The target is a DUF6455 domain-containing protein from Hoeflea. Its binding site is mostly helical, mixing hydrophobic side chains with acidic and basic ones.

Target sequence: MSVLNIFSRLTNRADLMDDMMDKLGVSEEMHQMPDHAGVLRRAANRCLSCEKPDSCQQWLNTEISPSEAPYFCKNHDLFERVIEKINAKSPAA

The binder is a nanobody, with this starting sequence: EVQVVESGGGLVQPGGSLRLSCAASGFTLDIDTRAMAWYRQAPGNQHERVAIITKNGNAYYPDSVKGRFTISRDNAKNTGYLQMNSLKSEDTAVYYCARSLLSFIVFSDLTYWGQGTQVTVSS

Co-folded model of the target and the binder:
Amino acid sequence: MSVLNIFSRLTNRADLMDDMMDKLGVSEEMHQMPDHAGVLRRAANRCLSCEKPDSCQQWLNTEISPSEAPYFCKNHDLFERVIEKINAKSPAA
Amino acid sequence: EVQVVESGGGLVQPGGSLRLSCAASGFTLDIDTRAMAWYRQAPGNQHERVAIITKNGNAYYPDSVKGRFTISRDNAKNTGYLQMNSLKSEDTAVYYCARSLLSFIVFSDLTYWGQGTQVTVSS
Repeated sequence: MSVLNIFSRLTNRADLMDDMMDKLGVSEEMHQMPDHAGVLRRAANRCLSCEKPDSCQQWLNTEISPSEAPYFCKNHDLFERVIEKINAKSPAA
Repeated sequence: EVQVVESGGGLVQPGGSLRLSCAASGFTLDIDTRAMAWYRQAPGNQHERVAIITKNGNAYYPDSVKGRFTISRDNAKNTGYLQMNSLKSEDTAVYYCARSLLSFIVFSDLTYWGQGTQVTVSS
């Protein structure tokens, strides 16, 4: 029972992170960047320690085309750096 | 206990195609809807991830194989696939399937690997 609860927490947080990455449009870059395994592991660890999963889910449910991660997100600065990297590849679009 | 078994490797000429399979057994429900990836390793090289499919069904590939390799899965059969087209001698390697209990592959303790299947592209 407690092992399953810990496992359920891990899967829930990974799902929220995956959904956040998709909504912010950073998924492709984050899966293909150098050291993507290490970057994703550190980001997942921040999500595991996050105390605001309900706020994260609510934000994901309500935002349509966000330009930025919510400020409560422990991965906010990481996602901002990735967004800047993506925009630098196509600055004049 | 989850087991992962790769199959479908072999010898093929440049320009040929192969379809690798990744069968899973043991715990069935959530593993089929979680992340799966294919890695390869040639002698003397580090592992290279050549495809990943996440829980949401999104697939990502490095430039070295993009457009030639396609990852997919059949949740009804607990089986994933790597379709490899337009094969080159540089694709020669042992190919490993990795399956994670999570939406993406980040922790070794939650990731299951097969034994590998050899792919050889030779004229």

Numbering runs sequentially along each chain and follows no antibody scheme. CDR1, CDR2 and CDR3 are the nanobody's variable loops, and each candidate alters the running best, the best design so far. None of these binders has been made or tested, so all structures and binding effects are predictions.

## Candidate 1

True or false: would Tyr60His, in CDR2, cost the binder some of its binding?

False; predicted binding is about the same. Tyrosine lies against the target's Ser27, Glu28 and His31. Histidine keeps those contacts and adds hydrogen bonds to Ser27 and Glu28, while binder Ile52 meets target His31. Either ring seems to serve, and the running best keeps tyrosine.

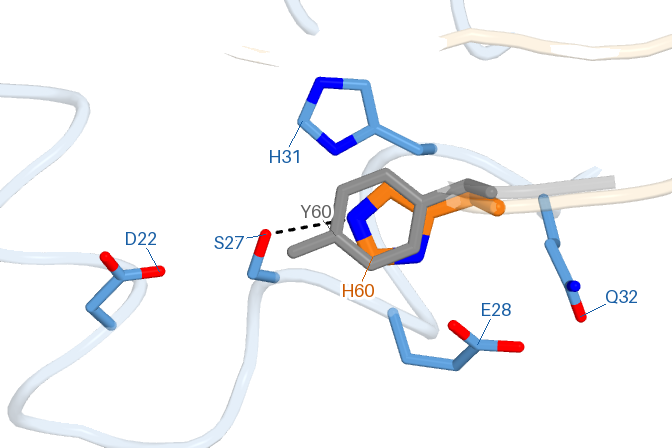
Tyr60His, with the old side chain gray, the new one orange, and target residues, including Ser27, Glu28 and His31, blue. The close-ups each come from a single predicted structure, whose polar contacts are dashed; the text goes by what most predictions agree on, which may be fewer bonds.

## Candidate 2

Is Thr54Ser in CDR2, together with Val106Leu in CDR3, an improvement or a regression?

A large predicted regression. Thr54 only grazes target Asp18 and His31, while Val106 rests on target Leu40 and Arg41. The variant has no reliable bound position. Leucine may fit poorly where the shorter valine sits, but neither change can be blamed alone.

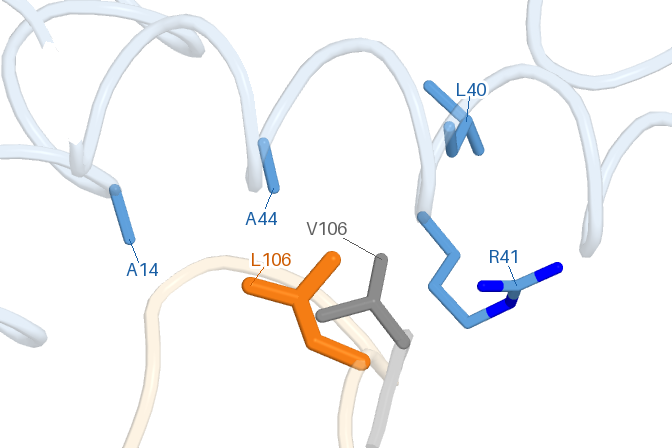
Val106Leu beside target Ala14, Leu40, Arg41 and Ala44.

## Candidate 3

What is the binding consequence of Ser103Arg, in CDR3?

Greatly reduced binding, as computed. Serine hydrogen-bonds to target Asp15 and touches Asp18. Arginine looks like a natural partner for these acids, yet the binder can no longer be placed with confidence. Complementary charge is apparently not enough.

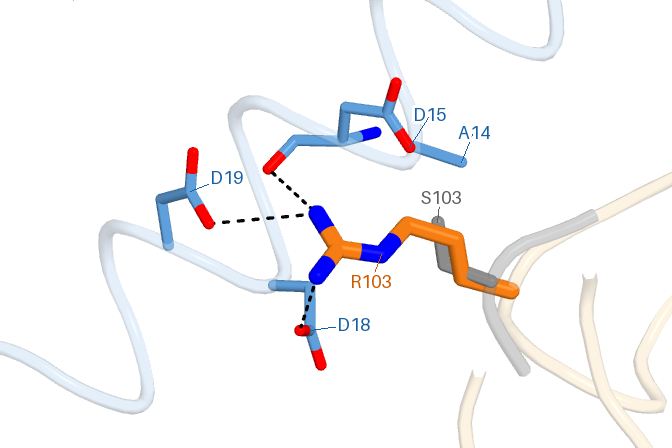
Ser103Arg near target Asp15, Asp18 and Asp19.

## Candidate 4

True or false: would Arg34Tyr in CDR1, with Tyr60Phe in CDR2, weaken binding?

True, predicted binding falls. Arg34 forms a salt bridge with target Asp15, whereas tyrosine finds no lasting contact. Phe60 still covers target Ser27, Glu28 and His31. The lost bridge is the likelier cause, even though binder Lys55 now pairs with Asp15.

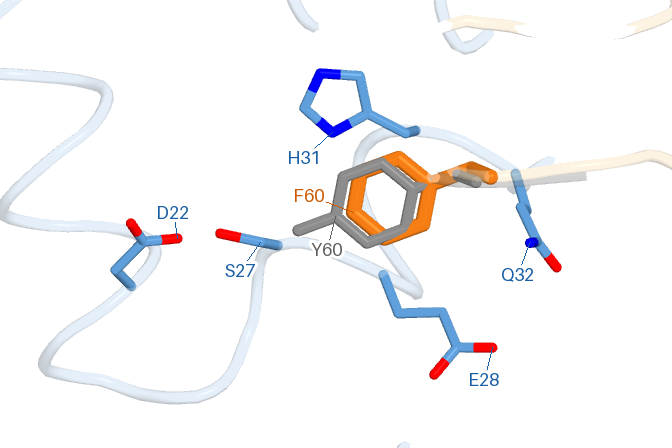
Tyr60Phe against target Ser27, Glu28 and His31.

## Candidate 5

Does Arg34Ile improve on the running best or fall behind it?

It falls behind in predicted binding. Isoleucine cannot reproduce the salt bridge from CDR1 to target Asp15, and the modelled complex becomes uncertain. This single change strengthens the inference that the charge pair matters.

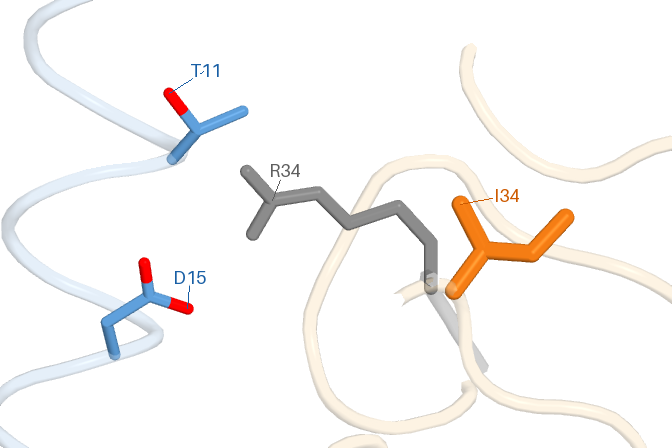
Arg34Ile with target Thr11 and Asp15.

## Candidate 6

What does Ser103Leu mean for binding?

Much weaker predicted binding, with no dependable arrangement on the target. Leucine removes the hydroxyl that bonds to target Asp15. A purely hydrocarbon side chain is probably a poor neighbour for Asp15 and Asp18, whose charges favor water or polar partners.

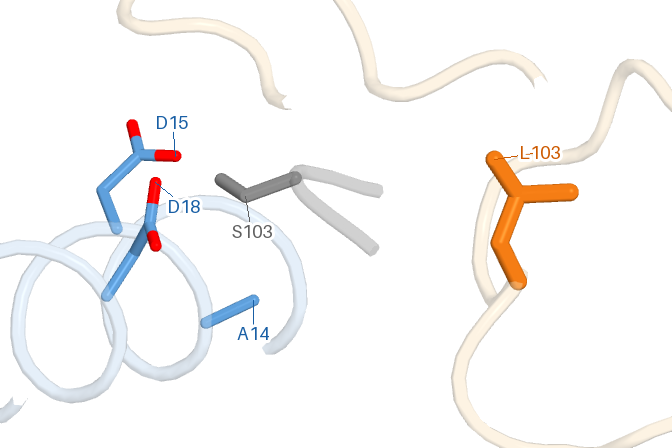
Ser103Leu, laid onto the earlier design's pose, near target Ala14, Asp15 and Asp18.

## Candidate 7

True or false: would Leu110Trp, in CDR3, give up some binding?

True, binding is predicted to weaken. Leucine only brushes target Phe7 and Leu10, and the larger tryptophan packs against both. These contacts do not explain the loss, but they show that fuller hydrophobic contact need not make a better design.

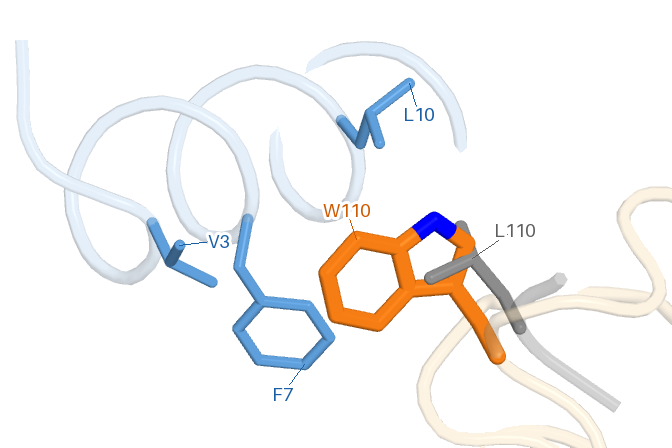
Leu110Trp beside target Val3, Phe7 and Leu10.

## Candidate 8

In terms of binding, is Tyr61Phe, in CDR2, a step forward or back?

Neither; it is predicted to perform on par. Both residues hydrogen-bond to target Gln32 through the backbone, so the tyrosine hydroxyl appears dispensable. The running best keeps Tyr61.

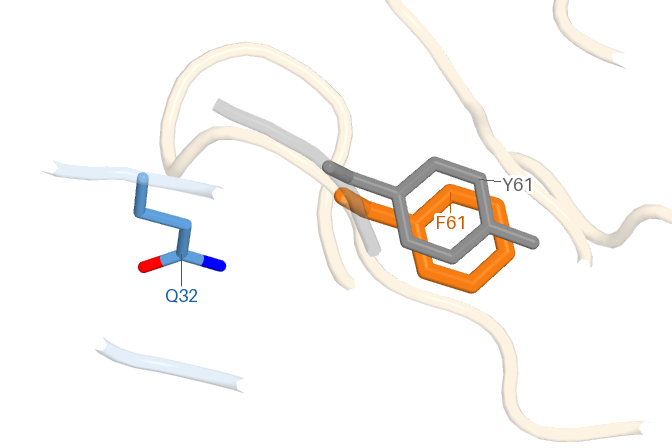
Tyr61Phe next to target Gln32.

## Candidate 9

How does Asn58Pro, in CDR2, affect binding?

It sharply reduces predicted binding. Asparagine hydrogen-bonds to target Asp22, while the proline variant finds no convincing fit. Proline restricts the backbone and lacks an amide hydrogen, so it may distort the loop as well as remove that contact.

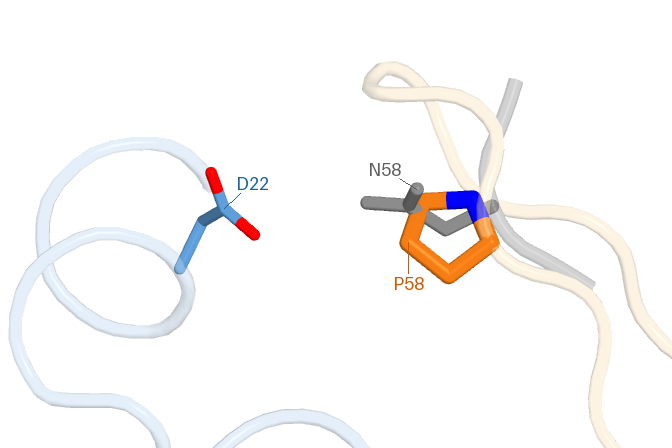
Asn58Pro near target Asp22.

## Candidate 10

True or false: would Ile31Leu, in CDR1, cost the binder some binding?

False; it gains predicted binding, and Leu31 joins the running best. Neither isoleucine nor leucine touches the target consistently here, although binder Phe104 gains contact with target His31. The benefit may come indirectly through loop shape, but the contacts leave the cause open.

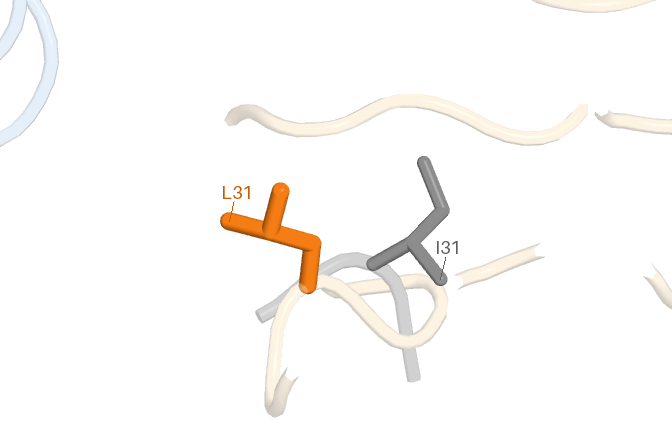
Ile31Leu, with no target residue close enough to be drawn.

## Candidate 11

Is Lys55Asn, in CDR2, an improvement or a regression over the new running best?

A severe regression in computed binding. Lysine lies against target Asp15, and with asparagine the binder's placement is unresolved. A long, positive side chain probably suits this acidic stretch better than a short, neutral one.

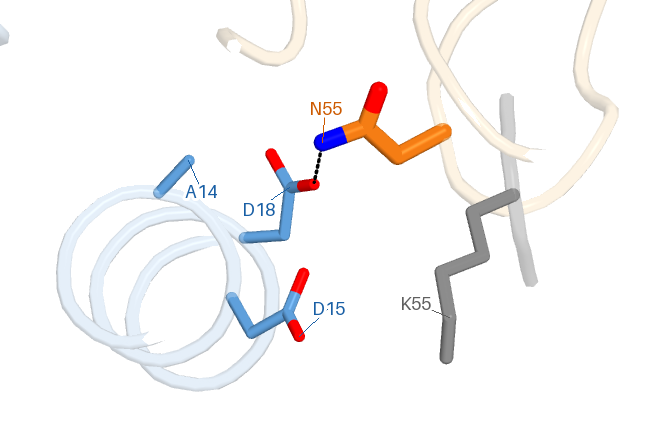
Lys55Asn beside target Ala14, Asp15 and Asp18.

## Candidate 12

What follows from combining Ile52Tyr in CDR2 with Ser103Tyr in CDR3?

Far weaker predicted binding, with no trustworthy complex. Beforehand, Ile52 skims target His31, while Ser103 touches target Asp18 and hydrogen-bonds to Asp15 and the backbone of Ala14. Either bulky ring could disturb the fit, and their effects cannot be separated.

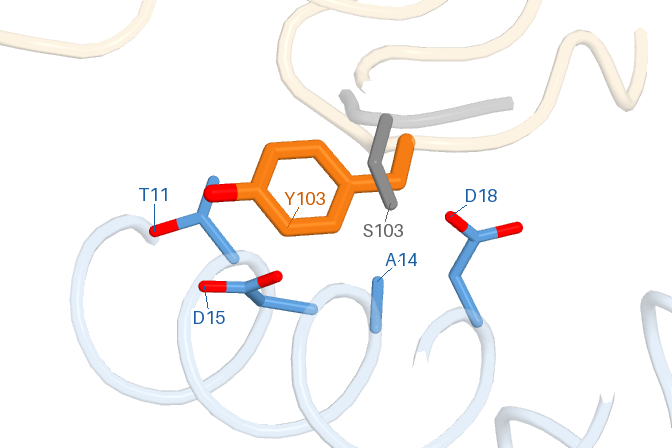
Ser103Tyr among target Thr11, Ala14, Asp15 and Asp18.

## Candidate 13

True or false: would Phe104His, in CDR3, lose binding?

True, and the predicted loss is large. Phenylalanine nestles against target Met17, Asp18 and His31, whereas the histidine variant has no clear bound position. A smaller, more polar ring probably cannot supply the hydrophobic packing this spot favors.

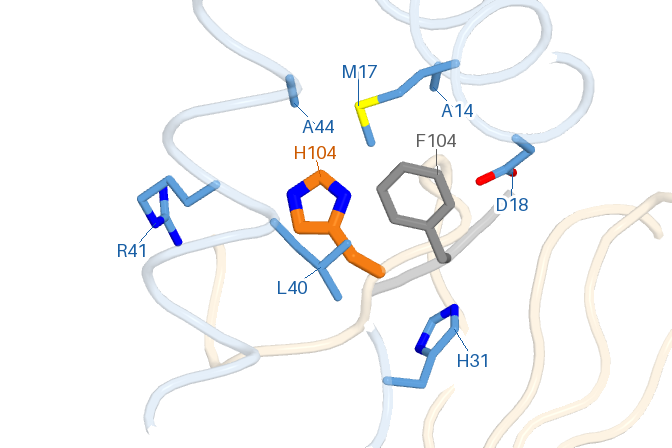
Phe104His amid target residues including Met17, Asp18, His31 and Leu40.

## Candidate 14

Does Tyr61Leu move binding forward or back?

Far back, by prediction. The backbone hydrogen bond from CDR2 to target Gln32 fades to a glancing contact, and new packing between binder Ser103 and target Ala14 does not compensate. Since phenylalanine is tolerated, an aromatic ring may help position this backbone.

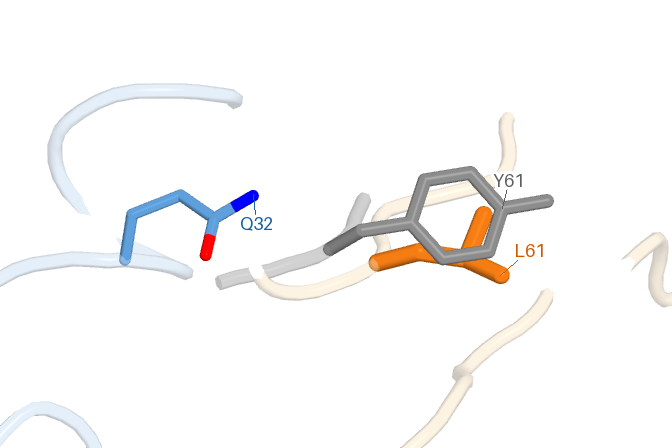
Tyr61Leu next to target Gln32.

## Candidate 15

What is the binding consequence of Phe107Asp, in CDR3?

Enhanced predicted binding, so Asp107 is carried forward. Phenylalanine contacts target Leu10, Arg41, Ala44 and Asn45. Aspartate instead sits against Ala37 and Arg41, with a backbone-to-backbone hydrogen bond to the former and a salt bridge to the latter. These plausibly outweigh the like charge of nearby target Asp35.

Elsewhere, binder Tyr39 bonds to target His36, binder Ile52 meets target His31, and binder Phe104 trades target His31 for Ala44. Binder Ser103 loses its bond to the backbone of target Ala14.

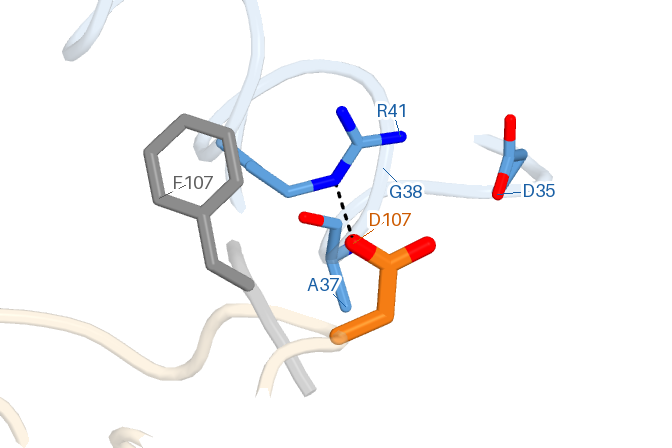
Phe107Asp, with the old binder laid onto the new pose, near target Asp35, Ala37 and Arg41.

## Candidate 16

True or false: would Ser103Met cost the running best some binding?

True, predicted binding drops steeply, and the model settles on no reliable complex. Methionine is flexible but largely nonpolar, and it displaces serine's hydrogen bond to target Asp15. Like leucine, it probably offers too little to the charges of Asp15 and Asp18.

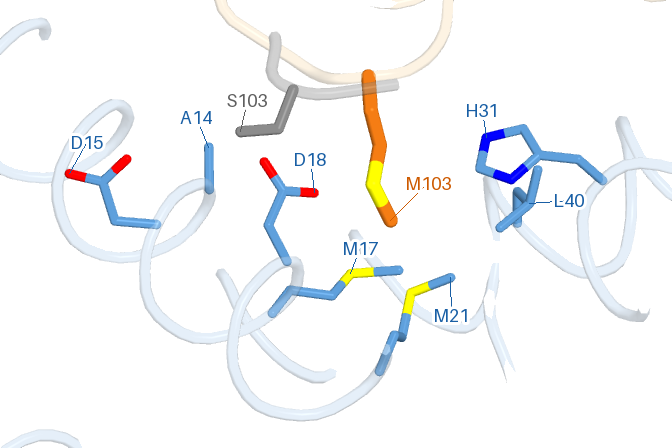
Ser103Met with target residues including Ala14, Asp15 and Asp18.

## Candidate 17

Is Asn58Gln in CDR2, paired with Ser103Lys in CDR3, an improvement or a regression?

A predicted improvement, and both changes enter the running best. Asn58 by now scarcely reaches target Asp22, and glutamine makes no stable contact. Lys103 gives up serine's hydrogen bond but lies along target Asp15 and Asp18.

Binder Lys55 leaves target Asp15 to form salt bridges with Asp18 and Asp22. Binder Arg49 replaces Tyr39 in bonding to target His36, and binder Asn56 loses its bond to target Asp18. Better charge matching may explain the gain, though neither change can take the credit alone.

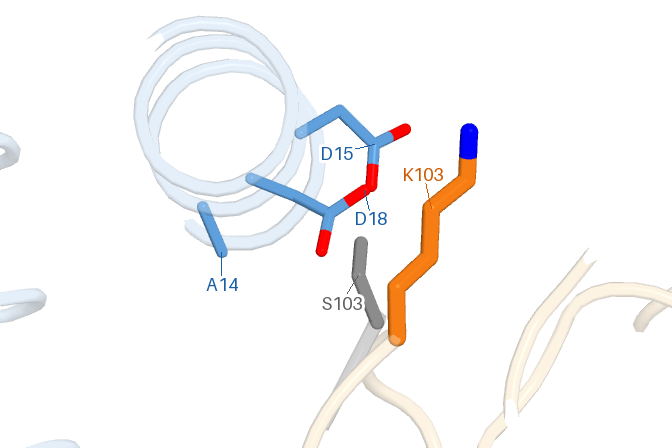
Ser103Lys beside target Ala14, Asp15 and Asp18.

## Candidate 18

What does Lys103Arg do to binding?

It greatly reduces predicted binding, so lysine stays. The charge is unchanged, yet lysine's contact with target Asp15 and Asp18 gives way to an uncertain placement. Arginine also fares badly in place of serine, suggesting that its broad, flat tip fits poorly here.

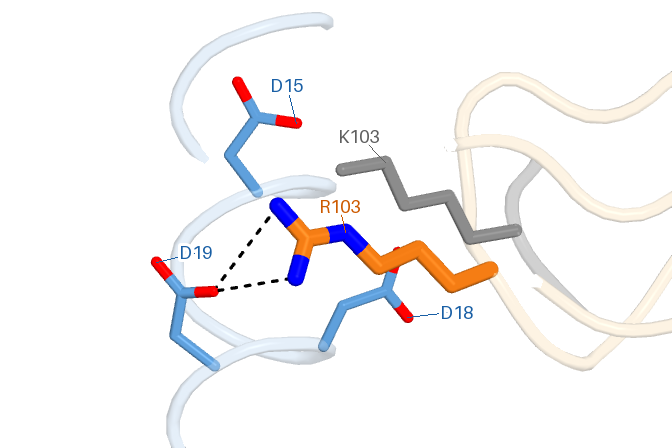
Lys103Arg near target Asp15, Asp18 and Asp19.

## What does this target want from a binder?

The overall best carries Ile31Leu, Asn58Gln, Ser103Lys and Phe107Asp. Its interface is modelled with confidence, and its predicted binding is far better than the starting design's.

Its sequence is: EVQVVESGGGLVQPGGSLRLSCAASGFTLDLDTRAMAWYRQAPGNQHERVAIITKNGQAYYPDSVKGRFTISRDNAKNTGYLQMNSLKSEDTAVYYCARSLLKFIVDSDLTYWGQGTQVTVSS

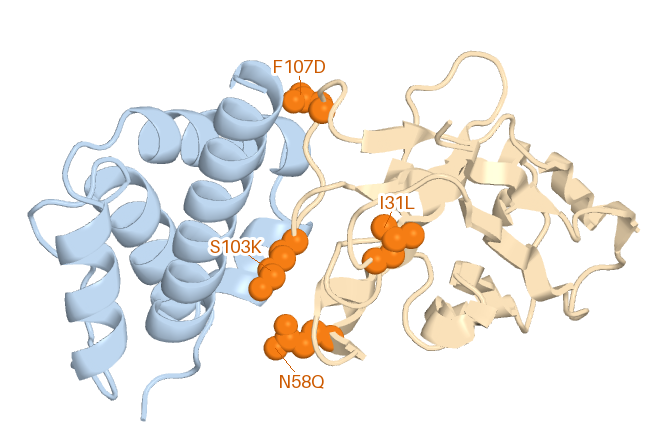
The whole final complex, with the target pale blue, the binder pale orange, and side chains that differ from the start as orange spheres.

The predictions favor positive side chains facing the target's acidic helix: binder Arg34 at Asp15, Lys55 at Asp18 and Asp22, and Lys103, tried only alongside Gln58, at Asp15 and Asp18. Opposite target Arg41, they prefer aspartate to phenylalanine at binder position 107.

They also favor keeping the hydrophobic contacts, with binder Phe104 against target Ala14, Met17, Leu40 and Ala44, and binder Val106 against target Leu40 and Arg41. Binder leucines 29, 101, 102 and 110 cover the target helix from Phe7 to Ala14, while binder Arg49 and Tyr60 hold the region around target His31. Within the binder, tyrosine or histidine serves at 60, an aromatic ring is preferred at 61, and leucine does better than isoleucine at 31.

The predictions disfavor neutral replacements at binder positions 34 and 55, proline at 58, leucine at 61, histidine at 104 and tryptophan at 110. Position 103 appears selective for both polarity and shape, since leucine, methionine and even arginine all fare badly there.